Q: An aspartate on a helix of this bacterial phosphohydrolase faces a row of arginines from a 65-residue minibinder.

The target is: MNSQRKGDWMQTWSGIRFYPLDPRPEDILIEDIAHALAHICRFGGHVCAFYSVAQHSIMVSDALPDELALDGLLHDATEAYLGDVVRPLKLSLPQYVEAEQKLEAMIAEKFGLKFPMHEAVKDVDNRALFAERRDLFKIHRDWGWSVEPLPRLILPWSPEEAEREFLGAFTALTCDHEWETIDGSFSHAFGTESIVYERCKLCGKERSHEPPTDE

The starting binder is: MSIEDLKIYLRGEVRRSKRQAARDPKFEPLYRSLKEVYAEIKDIPSDDNLDDLEAIKDRVERYLQ

Modelled complex:
Amino acid sequence: MNSQRKGDWMQTWSGIRFYPLDPRPEDILIEDIAHALAHICRFGGHVCAFYSVAQHSIMVSDALPDELALDGLLHDATEAYLGDVVRPLKLSLPQYVEAEQKLEAMIAEKFGLKFPMHEAVKDVDNRALFAERRDLFKIHRDWGWSVEPLPRLILPWSPEEAEREFLGAFTALTCDHEWETIDGSFSHAFGTESIVYERCKLCGKERSHEPPTDE
Amino acid sequence: MSIEDLKIYLRGEVRRSKRQAARDPKFEPLYRSLKEVYAEIKDIPSDDNLDDLEAIKDRVERYLQ
């Protein structure tokens, strides 16, 4: 029943038949994104050591406020399927740009990301770029522009470490919480409110609330 | 380093140490210490003059050793 599909397919890490010109949301899996991004070296490999798109994505995510951290983590997720084409060549490939934009929108819808990309994500991405220039390039040629780099020194990870960290970051940002009660709750004789403190046993997030008045 | 850059740095360290602690409980004290420092500064306006900014940086560096 594939006679209606546009183009041909590629096999993903999980074994999905992915059609780059006809993507479907059910074929986009976080484990495929994490694995692929962890094995793609940024800058076409023209850096001092292997430095993955996955590690870059975590750095951008970690620098953003909570409400944009997932947007940062997944801002380059299309590269897991379409690879990275250097910008001067990409500008002459309108069909590639069209496929990239379609996939970007689909990923944003699937994972609940802001679309188009929030300006704060772009700003942090530029600051990450200049941290990478500072720490990963052998020669620091003048690029004709600059922004303040992110403050953290970059120490490149292996692909295995980058994949593990990427999935860990995704899990922490999307956890289905399972709450357990922790210490600090009690009632007072004159109807003073008591507070229940809870911690998610999966991710460690904490919350508090007043107990039900019945029971 | 500005107060805003310190916030960015600490937010990243809190997130990183949380992931470490999820894999290995020996990192739980590091995570809690960094979370407490971040809680002290996260709501300070970025244009504020924080008198003890260097003391905060020194505390963070000690935790990361």

How do they meet?

A: That aspartate is target D62, and the binder lays its first helix across it. All structures and binding effects here are computed by a model, not measured.

Q: Each candidate builds on the best design so far, the incumbent. If we make binder edits D5->A and R15->V, do we lose affinity?

A: Yes, predicted affinity falls sharply. In helix 1, D5 forms a salt bridge with target R127, while R15 pairs with target D66 and hydrogen-bonds to the backbone of S61, D62 and L64. Neither replacement can make those bonds, and the candidate has no reliable placement. The blame can't be divided.

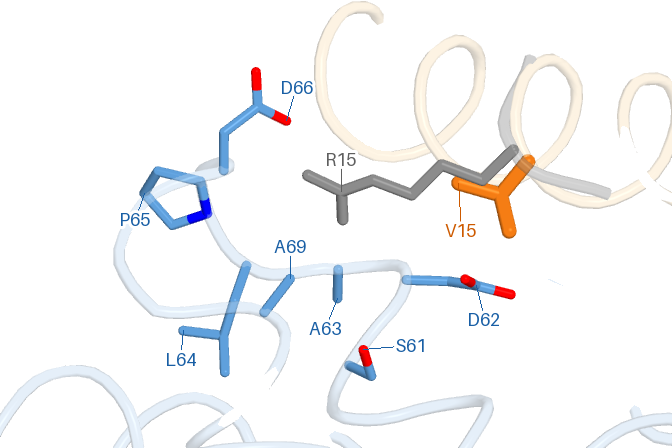
R15->V overlaid on the earlier pose, with the old side chain gray, the new one orange, and target residues including D62 and D66 blue. Each close-up shows one of several predicted models, with close polar atoms joined by dashes; the text counts only contacts that most of the models share.

Q: R15->W: keep or toss, binding-wise?

A: Toss; modelled binding is far worse, with no dependable docking. Tryptophan's bulk apparently can't substitute for arginine's charge and fan of hydrogen-bond donors.

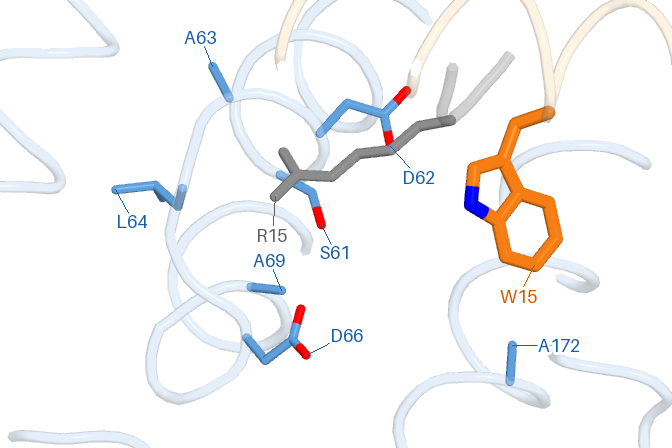
R15->W beside target S61, D62, L64 and D66.

Q: True or false: E13->D with R15->A would boost affinity.

A: False; expected affinity goes far down, and the binder's position becomes uncertain. Alanine removes the R15 network, while aspartate shortens the helix 1 side chain that pairs with target R152. The cost of E13->D alone is unknown.

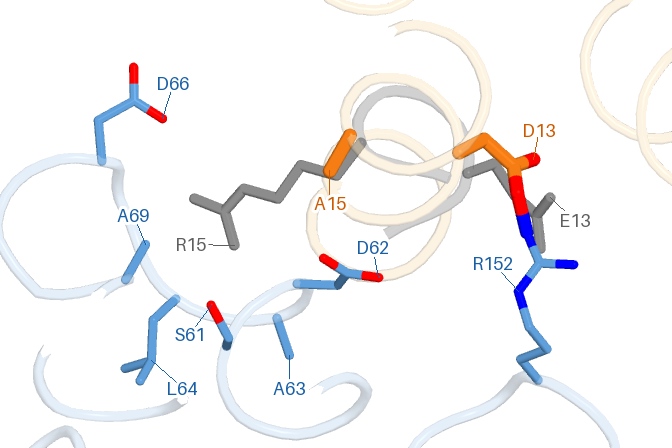
R15->A and E13->D with target D62, D66 and R152.

Q: Assess whether D5->K with R11->K damages binding.

A: It does; predicted binding suffers badly, and no convincing complex forms. K5 would put a positive charge by target R127, and K11 may miss the hydrogen bonds R11 makes from helix 1 to the backbone of target A63 and L64. Either could contribute.

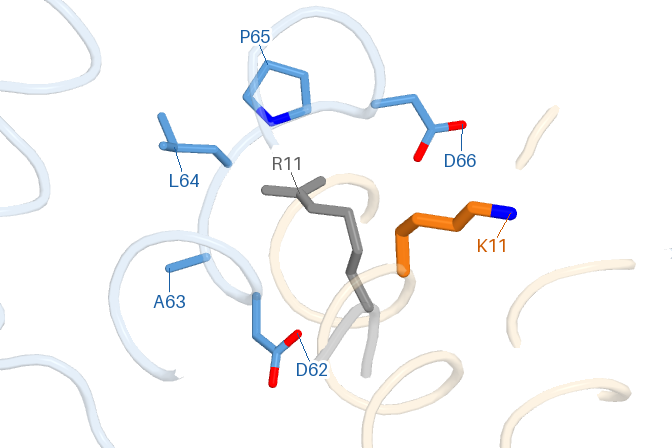
R11->K near target A63, L64 and P65.

Q: What's the likely effect of R19->K?

A: Likely a large loss in binding, with no trustworthy pose. R19, on helix 1, bridges target D62 and E165 and rests against A169. Lysine keeps the charge, so arginine's reach and forked tip probably matter.

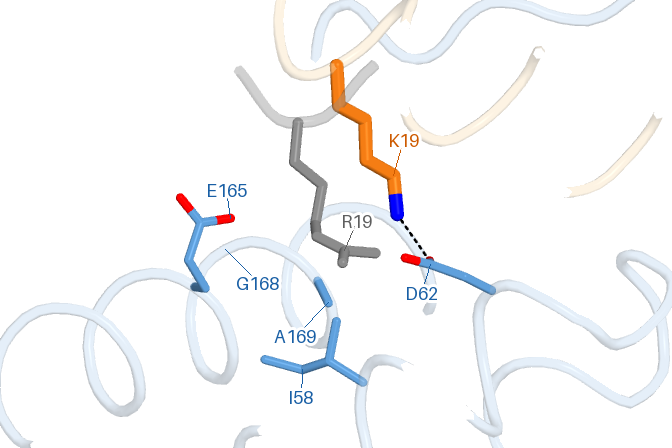
R19->K among target D62, E165 and A169.

Q: Classify R11->L as affinity-enhancing, affinity-reducing or neutral.

A: Neutral in the model, so the incumbent stays. Leucine gives up the backbone hydrogen bonds and only grazes target D62 and L64. New contacts may compensate: binder D5 and I8 meet target P151, and binder E28 pairs with target R199.

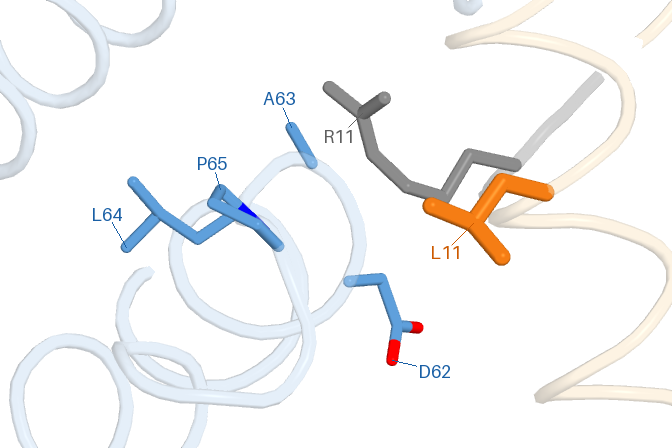
R11->L beside target D62, A63 and L64.

Q: If we make E28->R, do we lose affinity?

A: No, we're predicted to gain it, and this becomes the incumbent. E28, on helix 2, has no steady contact, whereas R28 lies against target R199. Binder I8 also gains contact with target P151, and binder R19 with target G168. Arginines can stack their flat ends despite like charges, which may explain the gain.

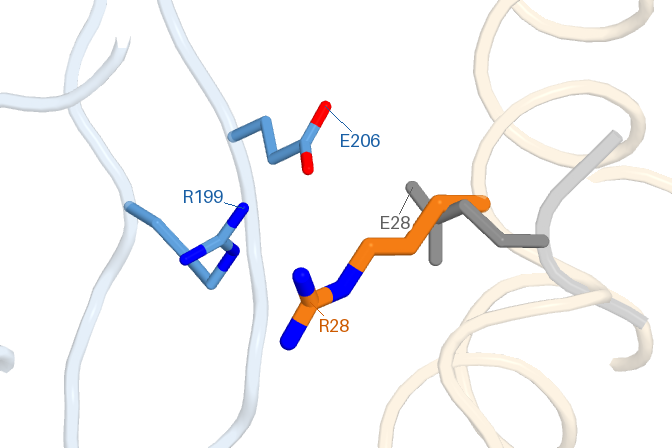
E28->R with target R199 and E206.

Q: D5->F with R16->H: keep or toss?

A: Toss; computed binding worsens. F5 touches target P151 but forfeits the salt bridge to R127. On helix 1, R16 leans on target R152, while H16 merely brushes it. Either loss might outweigh a new contact between binder Y9 and target R152.

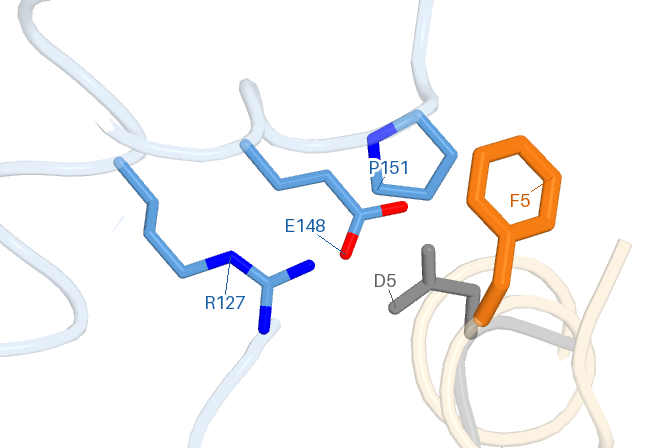
D5->F near target R127, E148 and P151.

Q: True or false: D5->N would boost affinity.

A: False; predicted affinity stays about level, and the edit isn't carried forward. Aspartate attracts target R127 but sits near the negative E148. Asparagine hydrogen-bonds to both, plausibly an even trade of a salt bridge for less repulsion.

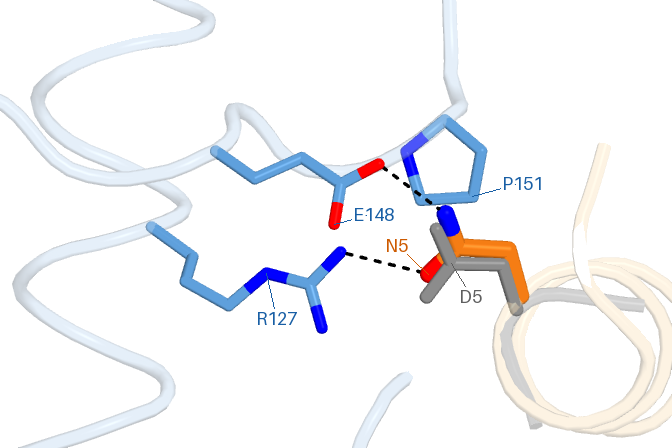
D5->N near target R127, E148 and P151.

Q: Assess whether Y9->W with R19->Y damages binding.

A: It does; modelled binding suffers. W9, on helix 1, keeps target P151 and adds R152. Y19 lies against target A169, A172 and L173 but loses the salt bridges to D62 and E165. That loss is a plausible cause, though the edits come together and other contacts shift too.

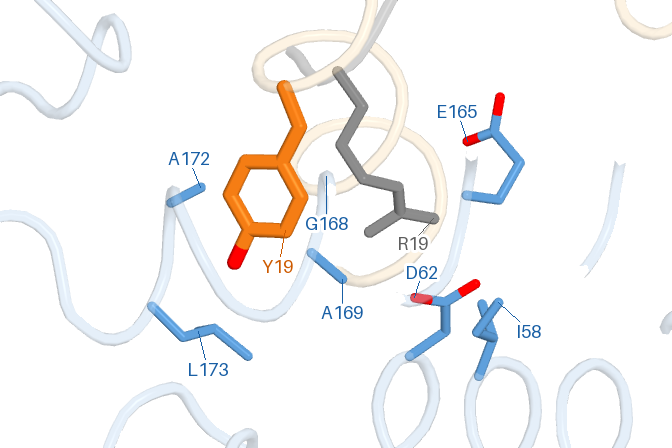
R19->Y among target D62, E165, A169 and L173.

Q: What's the likely effect of R15->W now that R28 is in place?

A: Likely a large loss in binding, again without a credible pose. The helix 2 edit apparently can't make up for losing R15's bonds to target D66 and the nearby backbone.

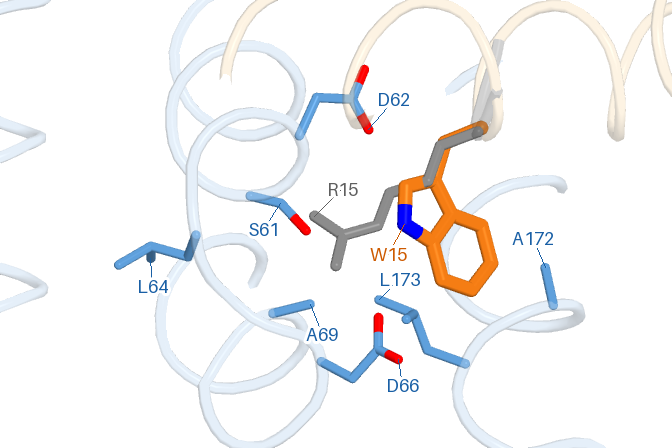
R15->W overlaid on the earlier pose, near target D62, L64 and D66.

Q: How would you classify K18->V: enhancing, reducing or neutral?

A: Neutral, by prediction, so K18 stays. This helix 1 position swaps contact with target K205 for G204, and binder Y9 picks up target R152. The lysine's charge seems dispensable.

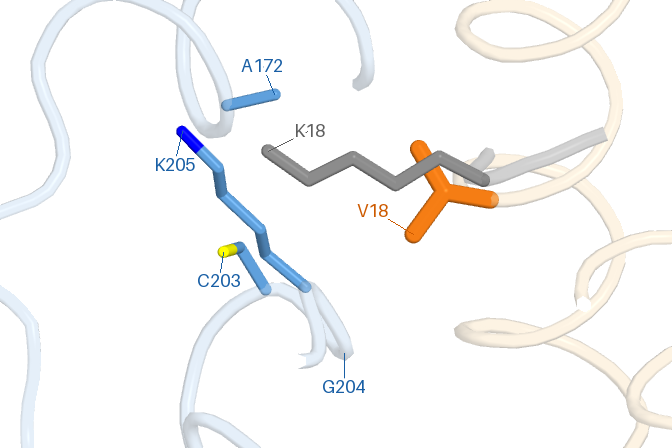
K18->V beside target C203, G204 and K205.

Q: If we make R15->L and R23->I, do we lose affinity?

A: Yes, expected affinity falls steeply, and the placement is unreliable. Leucine can't reproduce R15's polar bonds, and isoleucine can't keep the salt bridge from R23, late in helix 1, to target E165. The R15 edit may be enough by itself, so R23's worth stays unclear.

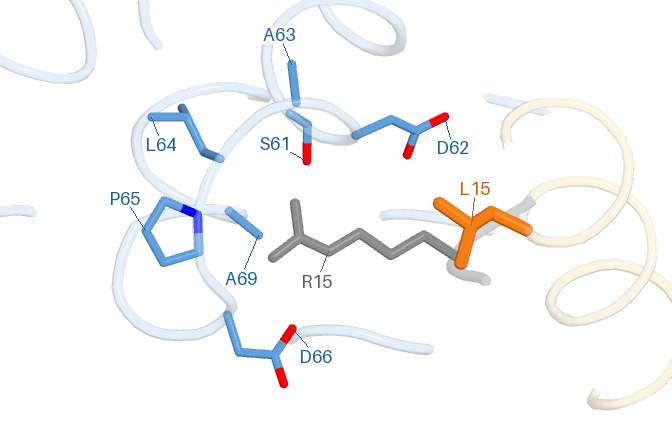
R15->L with target S61, D62, L64 and D66.

Q: R11->Y with R19->Y: keep or toss?

A: Toss; predicted binding is far worse, with no settled pose. Tyrosine can't replace R19's salt bridges and may fit poorly where R11 meets target A63, L64 and P65. Their separate effects are unresolved.

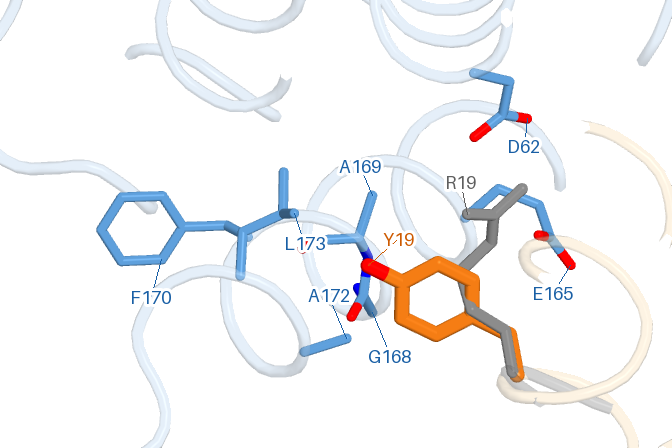
R19->Y overlaid on the earlier pose, near target D62, E165 and A169.

Q: True or false: M1->I, Y9->N and R32->Q together would boost affinity.

A: False; computed affinity goes down. R32, on helix 2, forms a salt bridge with target E206, which Q32 hardly reaches. N9 still meets target P151, but the terminal residue loses its faint contact there. Binder I8, R23 and R28 also lose packing, so the salt bridge may be only part of the cost.

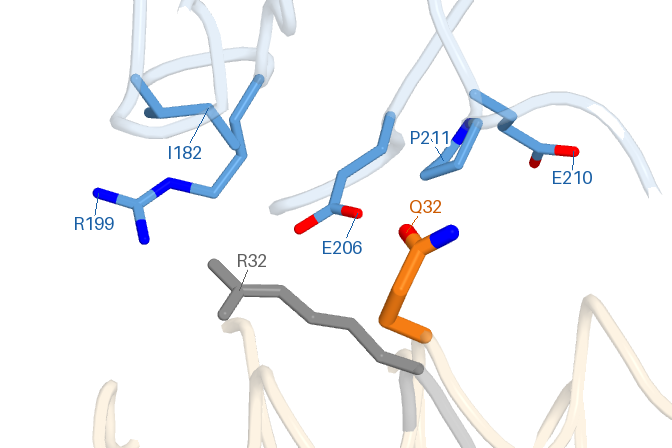
R32->Q near target R199 and E206.

Q: Assess whether D5->N with R16->Q damages binding.

A: It doesn't; predicted binding improves, making this the incumbent. N5 again hydrogen-bonds to target R127 and E148. Q16 replaces a like-charge contact with a hydrogen bond to target R152, which also gains contacts with binder Y9 and the G12 backbone. Since D5->N alone is neutral, R16->Q probably drives the gain, alone or in concert with it.

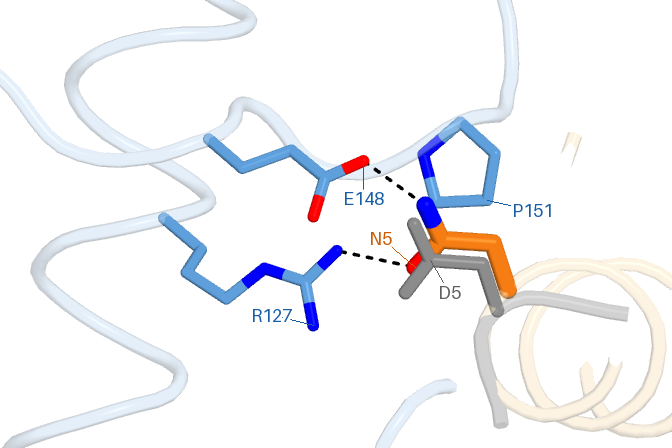
D5->N beside target R127, E148 and P151.

Q: What's the likely effect of K18->Q, L50->Y and L53->I?

A: Likely a gain in binding, and all are carried forward. K18 rests against target C203, G204 and K205; Q18 stays there and hydrogen-bonds to the C203 backbone. Binder positions 50, in a loop, and 53, in helix 3, have no steady target contact before or after. The new bond is a plausible reason, but no candidate isolates it.

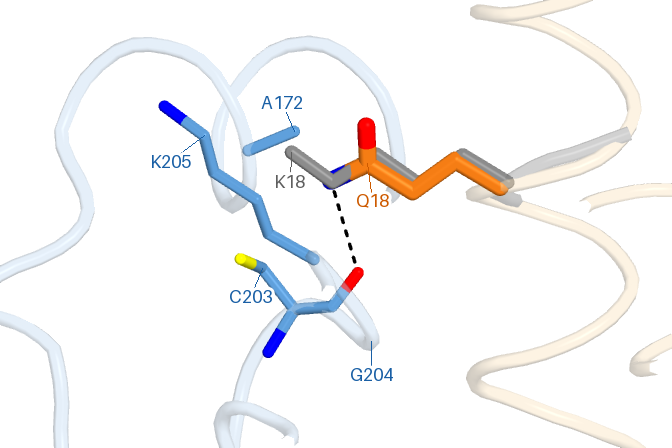
K18->Q with target C203, G204 and K205.

Q: Which design is best overall?

A: This last one, predicted to bind far better than the start. It carries D5->N, R16->Q, K18->Q, E28->R, L50->Y and L53->I.

Its sequence is: MSIENLKIYLRGEVRQSQRQAARDPKFRPLYRSLKEVYAEIKDIPSDDNYDDIEAIKDRVERYLQ

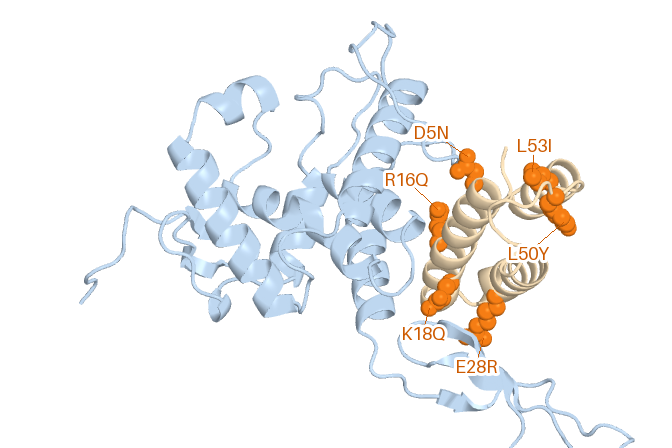
The final complex, with the target pale blue, the binder pale orange, and side chains that differ from the start as orange spheres.

Q: So what does this target want from a binder?

A: Above all, the predictions favor arginine at binder positions 15 and 19, facing the acidic patch of target D62, D66 and E165. Every candidate replacing either fares worse, even with lysine at 19. Position 11 is more forgiving, tolerating leucine.

Where a binder charge sits near a like charge, at 5, 16 and 18, the best design uses neutral amides that hydrogen-bond, though asparagine at 5 brings no gain alone. That isn't a universal rule, since the model prefers arginine at 28 against target R199.

The favored interface also retains binder I8 and Y9 on target P151, and salt bridges from binder E13, R23 and R32 to target R152, E165 and E206, respectively, though none is tested alone. The predictions argue against trading salt bridges for hydrophobic bulk.